Side-chain requirements for a nanobody against a bacterial IS4-like transposase domain

A surface rich in charged residues and exposed backbone is difficult to bind, because every polar group that loses its water needs a new partner. The site considered here, on a bacterial transposase IS4-like domain-containing protein, is of this kind. Acidic and basic side chains lie close together on its loops and on the adjoining helices and strands, with few hydrophobic residues among them.

The target sequence is: MLPHDYPKWQLVYYYFRKWSKEGRIEHLLNKLVRKVRKKRNQSESPSVGALDAQSVKWGNRKSDNGFDANKKVKGIKRNIVVDRNGFILARTVCSASVHDSHQAHPLCNAADREWERLEKVLVDRGYRGEIAKDIEKDFAISLEVSNTPNGTKGFIPKPLRWVVERTFSWLDWFRRLSRNYEESTEVAEEMIDLAAIKILLNQI

The starting nanobody is: QLQLVESGGGLVQAGGSMRLSCAASGTIINYWLGWHRQAPGKQRELVAKIWDAGTKYDDSVKGRFTISRDNTKNTVYLQMNSLKVEDTAVYYCAAAYSYDDGDLYWGQGTQVTVSS

Predicted starting complex, target first:
Amino acid sequence: MLPHDYPKWQLVYYYFRKWSKEGRIEHLLNKLVRKVRKKRNQSESPSVGALDAQSVKWGNRKSDNGFDANKKVKGIKRNIVVDRNGFILARTVCSASVHDSHQAHPLCNAADREWERLEKVLVDRGYRGEIAKDIEKDFAISLEVSNTPNGTKGFIPKPLRWVVERTFSWLDWFRRLSRNYEESTEVAEEMIDLAAIKILLNQI
Amino acid sequence: QLQLVESGGGLVQAGGSMRLSCAASGTIINYWLGWHRQAPGKQRELVAKIWDAGTKYDDSVKGRFTISRDNTKNTVYLQMNSLKVEDTAVYYCAAAYSYDDGDLYWGQGTQVTVSS
């Protein structure tokens, strides 16, 4: 039997959205990343990250039928930067129609504001050209198109694609449990934060 | 073990300038180098950093502070201009191999006091 004082779902959701908009959820995520990294004898702020995007179809088939007839709703992309452990350093969500490279600059801006030691972000070949030059100019973050980190002294595991794929895999676990397929990109970003916090709390 | 020794701190009037030096015991080539500061009762914060790809500054000091390095002397500098009372802190030099996830090497710190 549910207790008489059990919280309403609407109230829980209200405070989650409120705290997310105030940046409290993102702040908690970042503190947990620093704490777990320190526990693992790593610098609190990583020096190397990996950036990639994952295309995710919206799961509501009725909503997709109505909106897909217009050919405007294609799903979303999750854009993340992760450290060597797969811990999320920065995240954005956009329409699936947005070119991957267009999110690299705002994503690196977010990472640069939080992660003071970030020097290099490993990317696939789709992130070359003027975007890489702009990011280096604006944030002094080197975008490197390589499966091998520059320099032999880094602690990043060699298959960084594996690290990014693992991060996307456990995000997919939370996506399968979601009951809200009409989420804005803002709410989808907040769900990434919640999933990342849960993973980090299990590692304290 | 890279050893770091800061110098150049002291008392300065608001609006004045000061240059901090950090001498390293070995090569600083391929190092990430930073200046941090810690005011009384506050957490240590990064002020400026320099590595092979460029420099970056905290917003509170941008345009007033300049980090530089001399690889032949294994020394990193922090030129501080237009000093404010809120810049009062112990300033620490920090270093790590670039792209390394290990902890920073730290100097002992040098006190900077900005009087009104």
């Amino acid at each position: 039997m549910l207790p008489h004082d059990y919280p309403k779902w609407q109230l829980v959701y209200y405070y989650f959205r409120k705290w997310s908009k105030e940046g409290r959820i993102e702040h908690l995520l970042n503190k947990l990343v620093r704490k777990v990294r320190k526990k693992r004898n790593q610098s609190e702020s990583p020096s190397v990250g990996a950036l990639d995007a994952q295309s995710v179809k919206w799961g509501n088939r009725k909503s997709d039928n109505g909106f897909d007839a217009n050919k405007k709703v294609k799903g979303i992309k999750r854009n993340i930067v992760v450290d060597r452990n797969g811990f999320i350093l920065a995240r954005t969500v956009c329409s699936a129609s947005v070119h991957d490279s267009h999110q690299a600059h705002p994503l690196c801006n977010a990472a640069d504001r939080e992660w003071e030691r970030l020097e290099k972000v490993l990317v696939d070949r789709g992130y070359r050209g003027e975007i890489a030059k702009d990011i280096e100019k604006d944030f002094a973050i080197s975008l490197e198109v390589s499966n091998t980190p520059n320099g032999t002294k880094g602690f990043i595991p060699k298959p960084l694609r594996w690290v990014v794929e693992r991060t996307f895999s456990w995000l997919d676990w939370f996506r399968r449990l979601s009951r809200n397929y009409e989420e804005s990109t803002e709410v989808a970003e907040e769900m990434i934060d919640l999933a990342a916090i849960k993973i980090l709390l299990n590692q304290i | 073990q890279l050893q770091l020794v800061e110098s150049g701190g002291g008392l300065v009037q608001a609006g004045g300038s000061m240059r901090l030096s950090c001498a390293a015991s070995g090569t600083i080539i391929n190092y990430w180098l930073g200046w941090h500061r810690q005011a009384p009762g506050k957490q240590r914060e990064l002020v400026a950093k320099i590595w092979d790809a460029g420099t970056k500054y905290d917003d509170s000091v941008k345009g007033r502070f300049t980090i530089s390095r001399d690889n032949t002397k294994n020394t990193v500098y922090l030129q501080m201009n237009s000093l404010k009372v809120e810049d009062t802190a112990v300033y620490y030099c920090a270093a790590a191999y670039s792209y390394d996830d290990g902890d920073l090497y730290w100097g002992q710190g040098t006190q900077v006091t900005v009087s009104s």

Residues are numbered sequentially along each chain, without an antibody numbering scheme. All structures here are modeled, and every effect on binding is a prediction drawn from them, not a measurement. Each mutant carries one change in the nanobody and is compared with the baseline, the best design up to that point.

(1) The first mutant changes Tyr97 to Asp in CDR3, where the tyrosine only grazes target Arg117. Predicted affinity decreases. The mutant has no reliably modeled binding mode, and so marginal an original contact does not explain the loss.

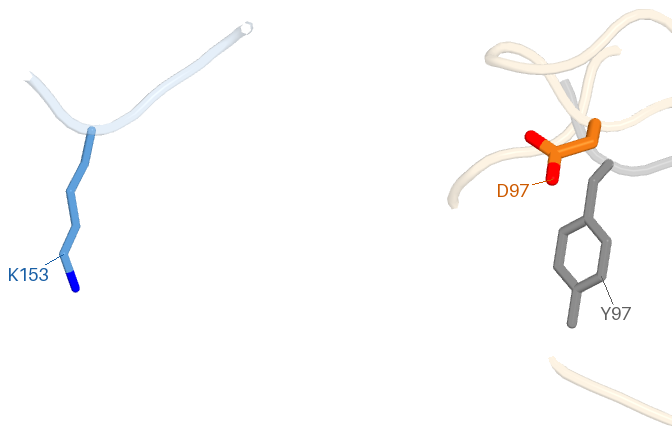
Tyr97 to Asp near target Lys153, with the old side chain in gray, the new one in orange and target residues in blue. Here and below, any dashes link polar atoms that lie close in one sampled model; the text follows the consensus of the predictions, so the two can differ.

(2) Asp100 to Arg reverses the charge of a CDR3 residue whose backbone hydrogen-bonds to target Ser47 and Arg117. The change is predicted to destabilize the complex, and no dependable pose emerges. A long cationic side chain may be hard to accommodate so near Arg117.

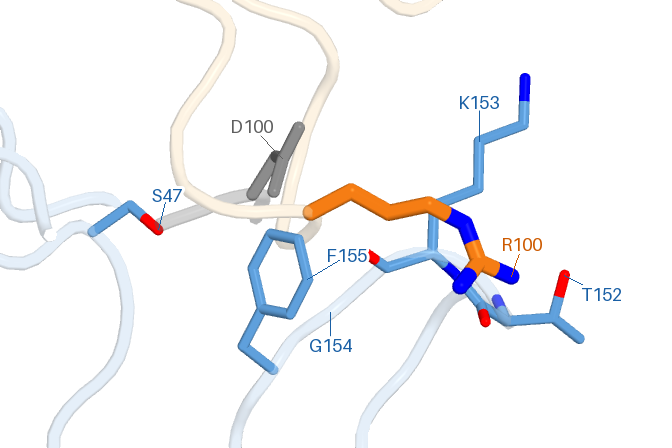
Asp100 to Arg, overlaid on the baseline pose, with target Ser47 and Thr152 to Phe155.

(3) In CDR1, Trp32 to Tyr replaces an indole that rests against target Arg117 and Glu119. Computed binding goes down. The new contacts are uncertain, but the smaller ring probably covers less of these two long side chains.

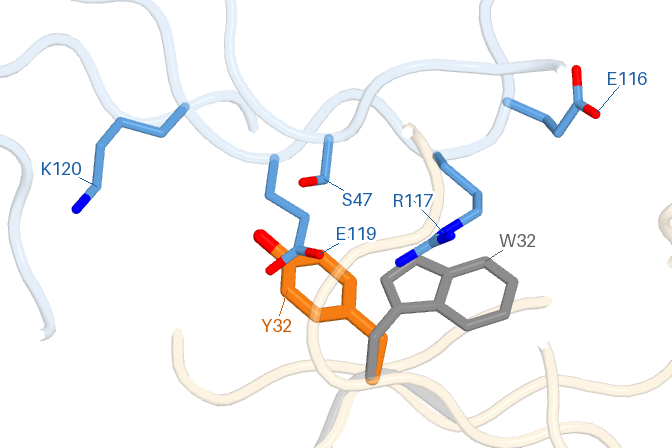
Trp32 to Tyr, overlaid on the baseline pose, with target Glu116, Arg117, Glu119 and Lys120.

(4) Asp101 to Ser alters a CDR3 residue that forms salt bridges with target Arg37 and Arg84, lies against the latter, and shares a main-chain hydrogen bond with target Ser43. The calculation disfavors this mutant and cannot place it with confidence. A neutral hydroxyl is presumably a poor substitute for a carboxylate between two arginines.

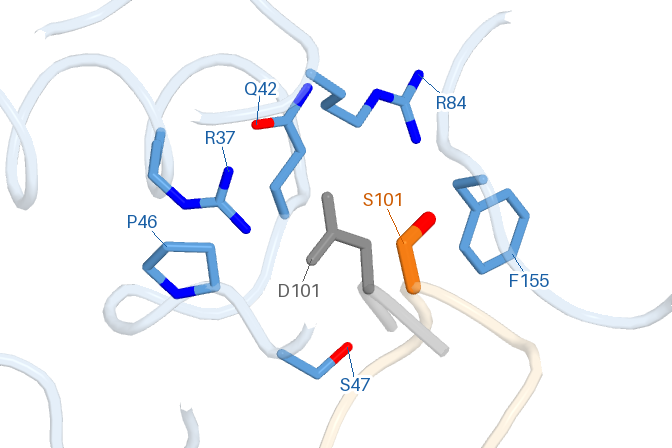
Asp101 to Ser, overlaid on the baseline pose, with target Arg37, Gln42 and Arg84.

(5) Gly102 to Tyr adds a ring at a CDR3 position whose backbone hydrogen-bonds to target Arg117. The change is predicted to be deleterious. With the bound geometry unresolved, one plausible reading is that the bulky side chain crowds or reshapes the loop.

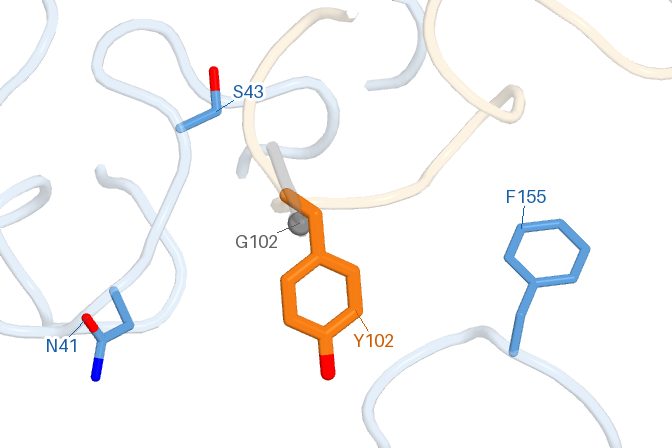
Gly102 to Tyr, with target Asn41, Ser43 and Phe155.

(6) Ser98 to Thr adds a methyl group to a CDR3 residue that hydrogen-bonds to target Glu119. Predicted affinity falls, and the model offers no trustworthy contacts. Since threonine keeps the hydroxyl, its branching may be what disturbs the bond or the local backbone.

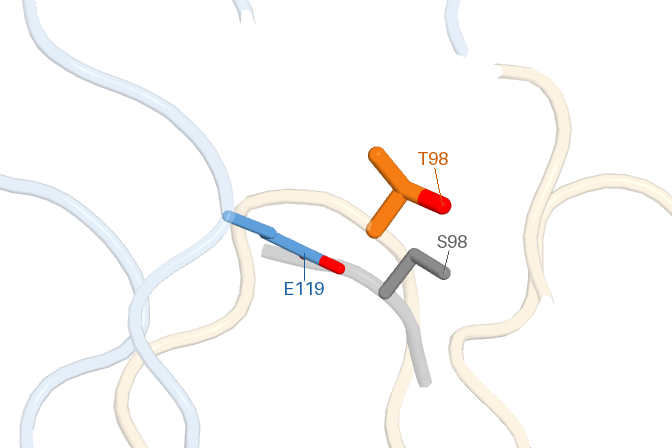
Ser98 to Thr beside target Glu119.

(7) Asp101 to Val puts a hydrocarbon in place of the carboxylate paired with target Arg37 and Arg84. This is predicted to destabilize the complex. No pose is well supported, and as with serine, the likely cost is the loss of charge pairing.

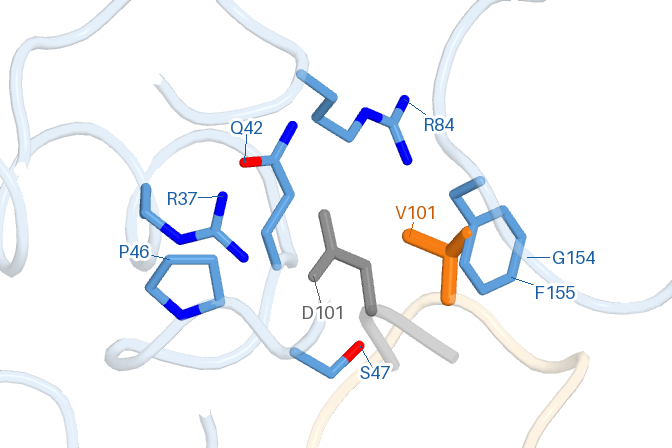
Asp101 to Val, overlaid on the baseline pose, with target Arg37, Gln42 and Arg84.

(8) Trp32 to Arg exchanges the CDR1 ring lying on target Arg117 and Glu119 for a flexible cation. The mutant is disfavored by the calculation, and its placement is uncertain. Arginine could in principle pair with Glu119, but it lacks the broad face of the indole and may be repelled by Arg117.

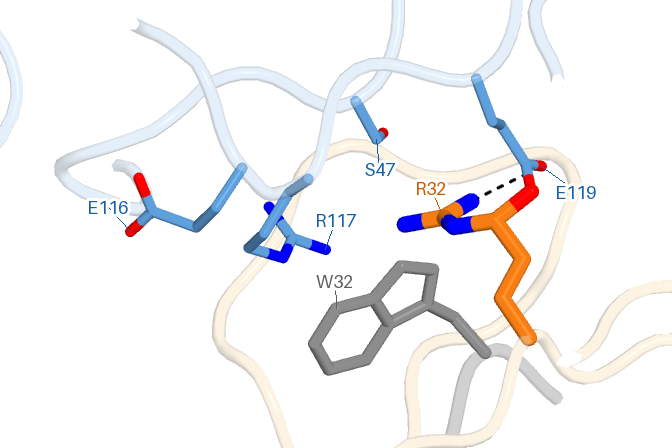
Trp32 to Arg, with target Ser47, Glu116, Arg117 and Glu119.

(9) Trp32 to Phe presents a wholly nonpolar ring to the same target residues, Arg117 and Glu119. Computed binding drops, with no reliable structure to inspect. Taken with tyrosine and arginine, this suggests that the size of the indole, and perhaps its NH group, matters beyond aromaticity alone. The starting design remains the baseline.

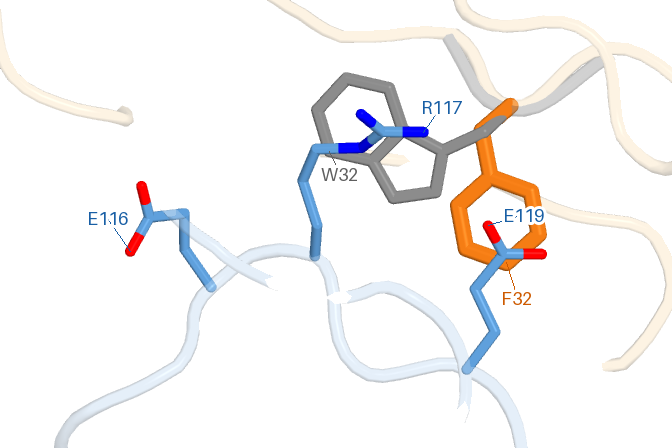
Trp32 to Phe, overlaid on the baseline pose, with target Glu116, Arg117 and Glu119.

(10) Lys56 to Arg modifies a CDR2 residue that forms a salt bridge with target Asp112 and leans on Phe139. Predicted affinity increases, and the mutant becomes the baseline. Arg56 keeps both interactions, hydrogen-bonds to the backbone of target Asp138 and contacts Ala140. Elsewhere, the backbone of nanobody Tyr99 gains a hydrogen bond to target Ser47. The longer, planar guanidinium side chain probably reaches more of the surface while preserving the charge pair.

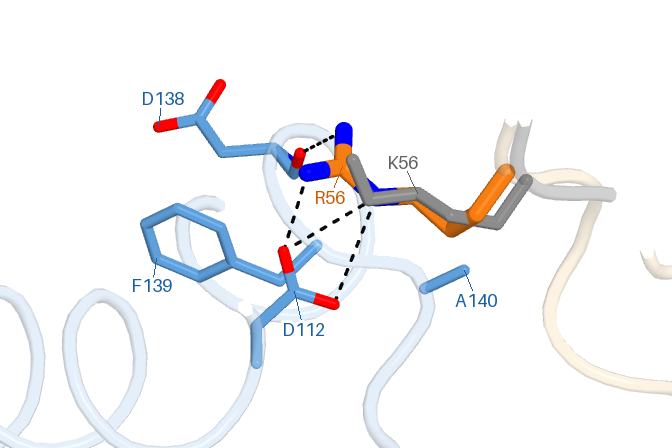
Lys56 to Arg, with target Asp112, Asp138, Phe139 and Ala140.

(11) Asp101 to Thr places a branched alcohol at the position that bridges target Arg37 and Arg84 and bonds to the Ser43 backbone. Computed binding goes down sharply, leaving no credible pose. Serine, valine and threonine differ in shape and polarity but all lack charge, which points to the carboxylate as the feature that matters.

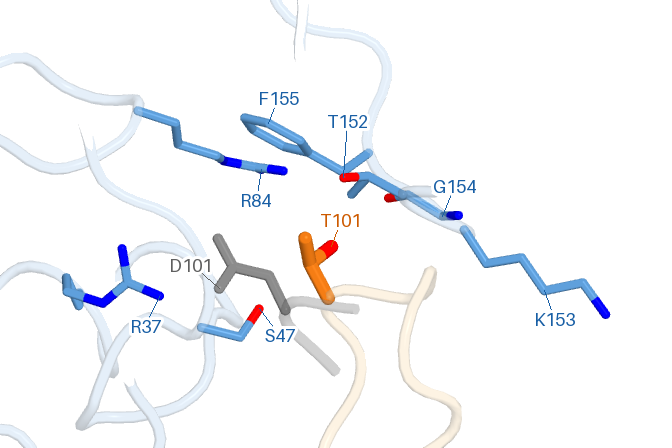
Asp101 to Thr, overlaid on the baseline pose, with target Arg37, Ser47 and Arg84.

(12) Ala96 to Asp introduces an acid early in CDR3, where alanine makes only glancing contact with target Arg117. The change is predicted to be strongly deleterious. Its contacts cannot be assigned, though a larger, charged group may fit poorly or lose hydration at the base of the loop.

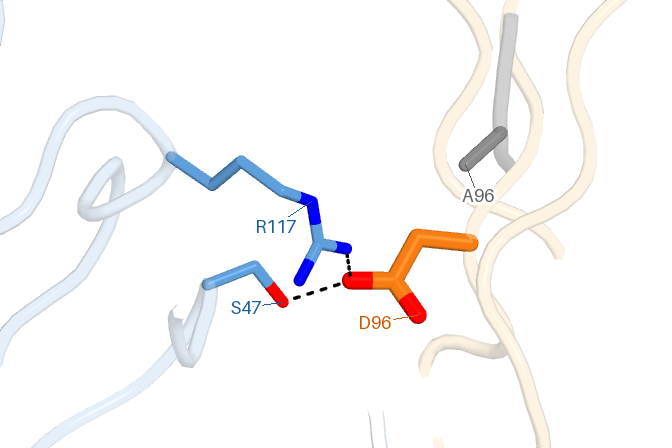
Ala96 to Asp, with target Ser47 and Arg117.

(13) Tyr97 to Glu replaces the CDR3 ring that brushes target Arg117. The calculation favors this change, and Glu97 joins Arg56 in the baseline. Glutamate touches Arg117 just as lightly, so the contacts do not account for the gain. Because aspartate here is disfavored, albeit on an earlier baseline, negative charge alone is an unlikely cause; side-chain length or backbone preference may distinguish the two.

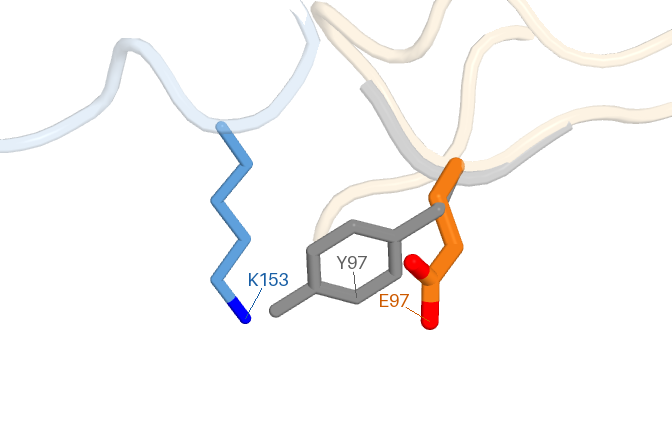
Tyr97 to Glu near target Lys153.

(14) Gly102 to Ser gives a small side chain to the residue whose main chain bonds to target Arg117. The change is predicted to be neutral, and glycine stays in the baseline. Serine preserves the hydrogen bond, so the position appears to have room for a small residue, though not for tyrosine.

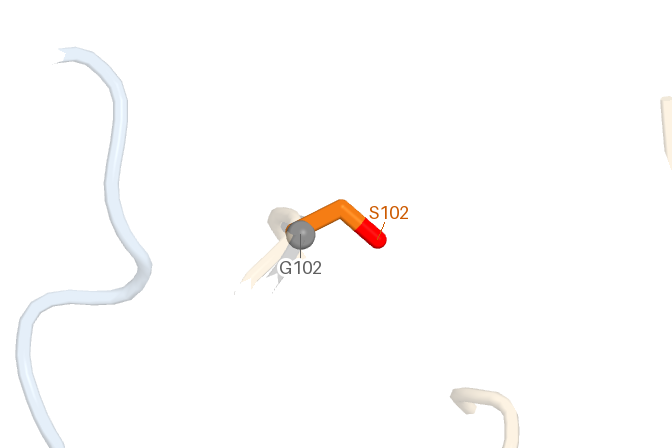
Gly102 to Ser, with no target residue near enough to be drawn.

(15) Trp51 to Thr shrinks a CDR2 residue that lies against target Glu119 and Ala140 and hydrogen-bonds to the Ala140 backbone. The change is predicted to stabilize the complex and is carried forward. Thr51 retains the Glu119 contact and the hydrogen bond but gives up the packing against Ala140. Nanobody Trp32 now contacts target Glu116 and bonds to its backbone, while framework His36 also hydrogen-bonds to Glu116. In exchange, Arg56 loses its contacts with target Asp138 and Ala140, and Tyr99 its bond to target Ser47. The smaller residue may let the nanobody settle closer to Glu116.

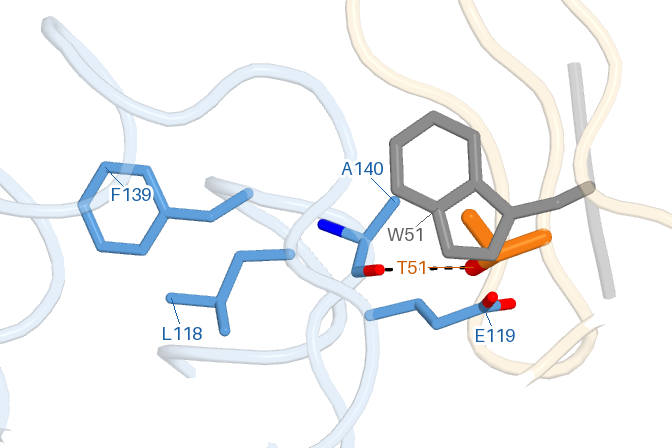
Trp51 to Thr, with target Leu118, Glu119, Phe139 and Ala140.

(16) Asp100 to Ser removes the charge from the CDR3 residue whose backbone engages target Ser47 and Arg117. Predicted affinity is essentially unchanged, so the baseline keeps aspartate. The backbone bonds persist in the mutant, and nanobody Thr51 gains packing against target Ala140. The carboxylate thus seems dispensable, and the earlier result with arginine more likely reflects added bulk or positive charge.

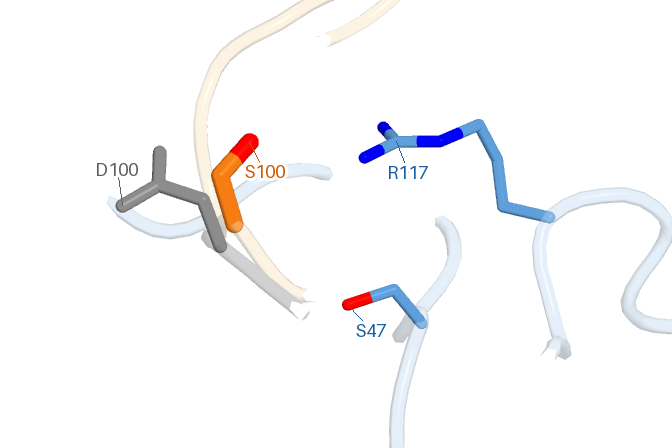
Asp100 to Ser, with target Ser47 and Arg117.

The best design of the series combines Lys56 to Arg, Tyr97 to Glu and Trp51 to Thr. Its computed binding is far better than that of the starting nanobody, and its interface is modeled with confidence.

Its sequence is: QLQLVESGGGLVQAGGSMRLSCAASGTIINYWLGWHRQAPGKQRELVAKITDAGTRYDDSVKGRFTISRDNTKNTVYLQMNSLKVEDTAVYYCAAAESYDDGDLYWGQGTQVTVSS

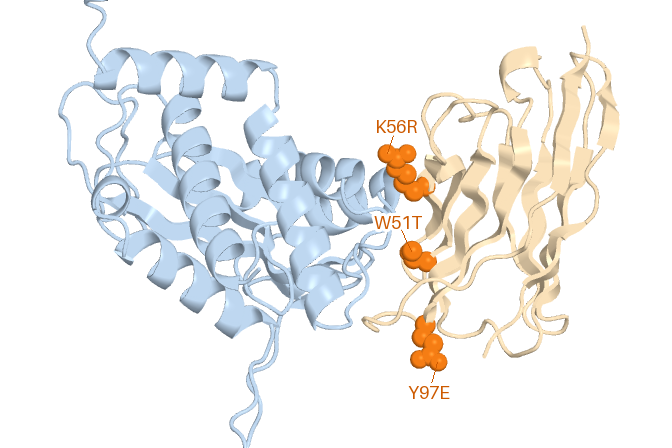
The final complex, with the target in pale blue, the nanobody in pale orange and the side chains that differ from the start as orange spheres.

The predictions favor a binder that covers the target loop from Glu116 to Glu119 and pairs with the charges around it. Nanobody Asp101 supplies the acid for target Arg37 and Arg84, while Lys49 and Arg56 supply the bases for target Asp112, with arginine preferred over lysine at position 56. Over the loop itself, tryptophan is favored at position 32. It is supported by His36 and Leu46 at target Glu116, Leu104 at target Arg117, and Tyr99 and the unbranched hydroxyl of Ser98 at target Glu119.

At position 51 the calculation prefers compact threonine to tryptophan, and at position 97 it prefers glutamate, for reasons the contacts leave open. Positions 100 and 102 engage the target through their backbones and accept small side chains. The changes to avoid, on these predictions, are neutral residues at 101, smaller rings or arginine at 32, threonine at 98, aspartate at 96 or 97, and large residues such as arginine at 100 or tyrosine at 102.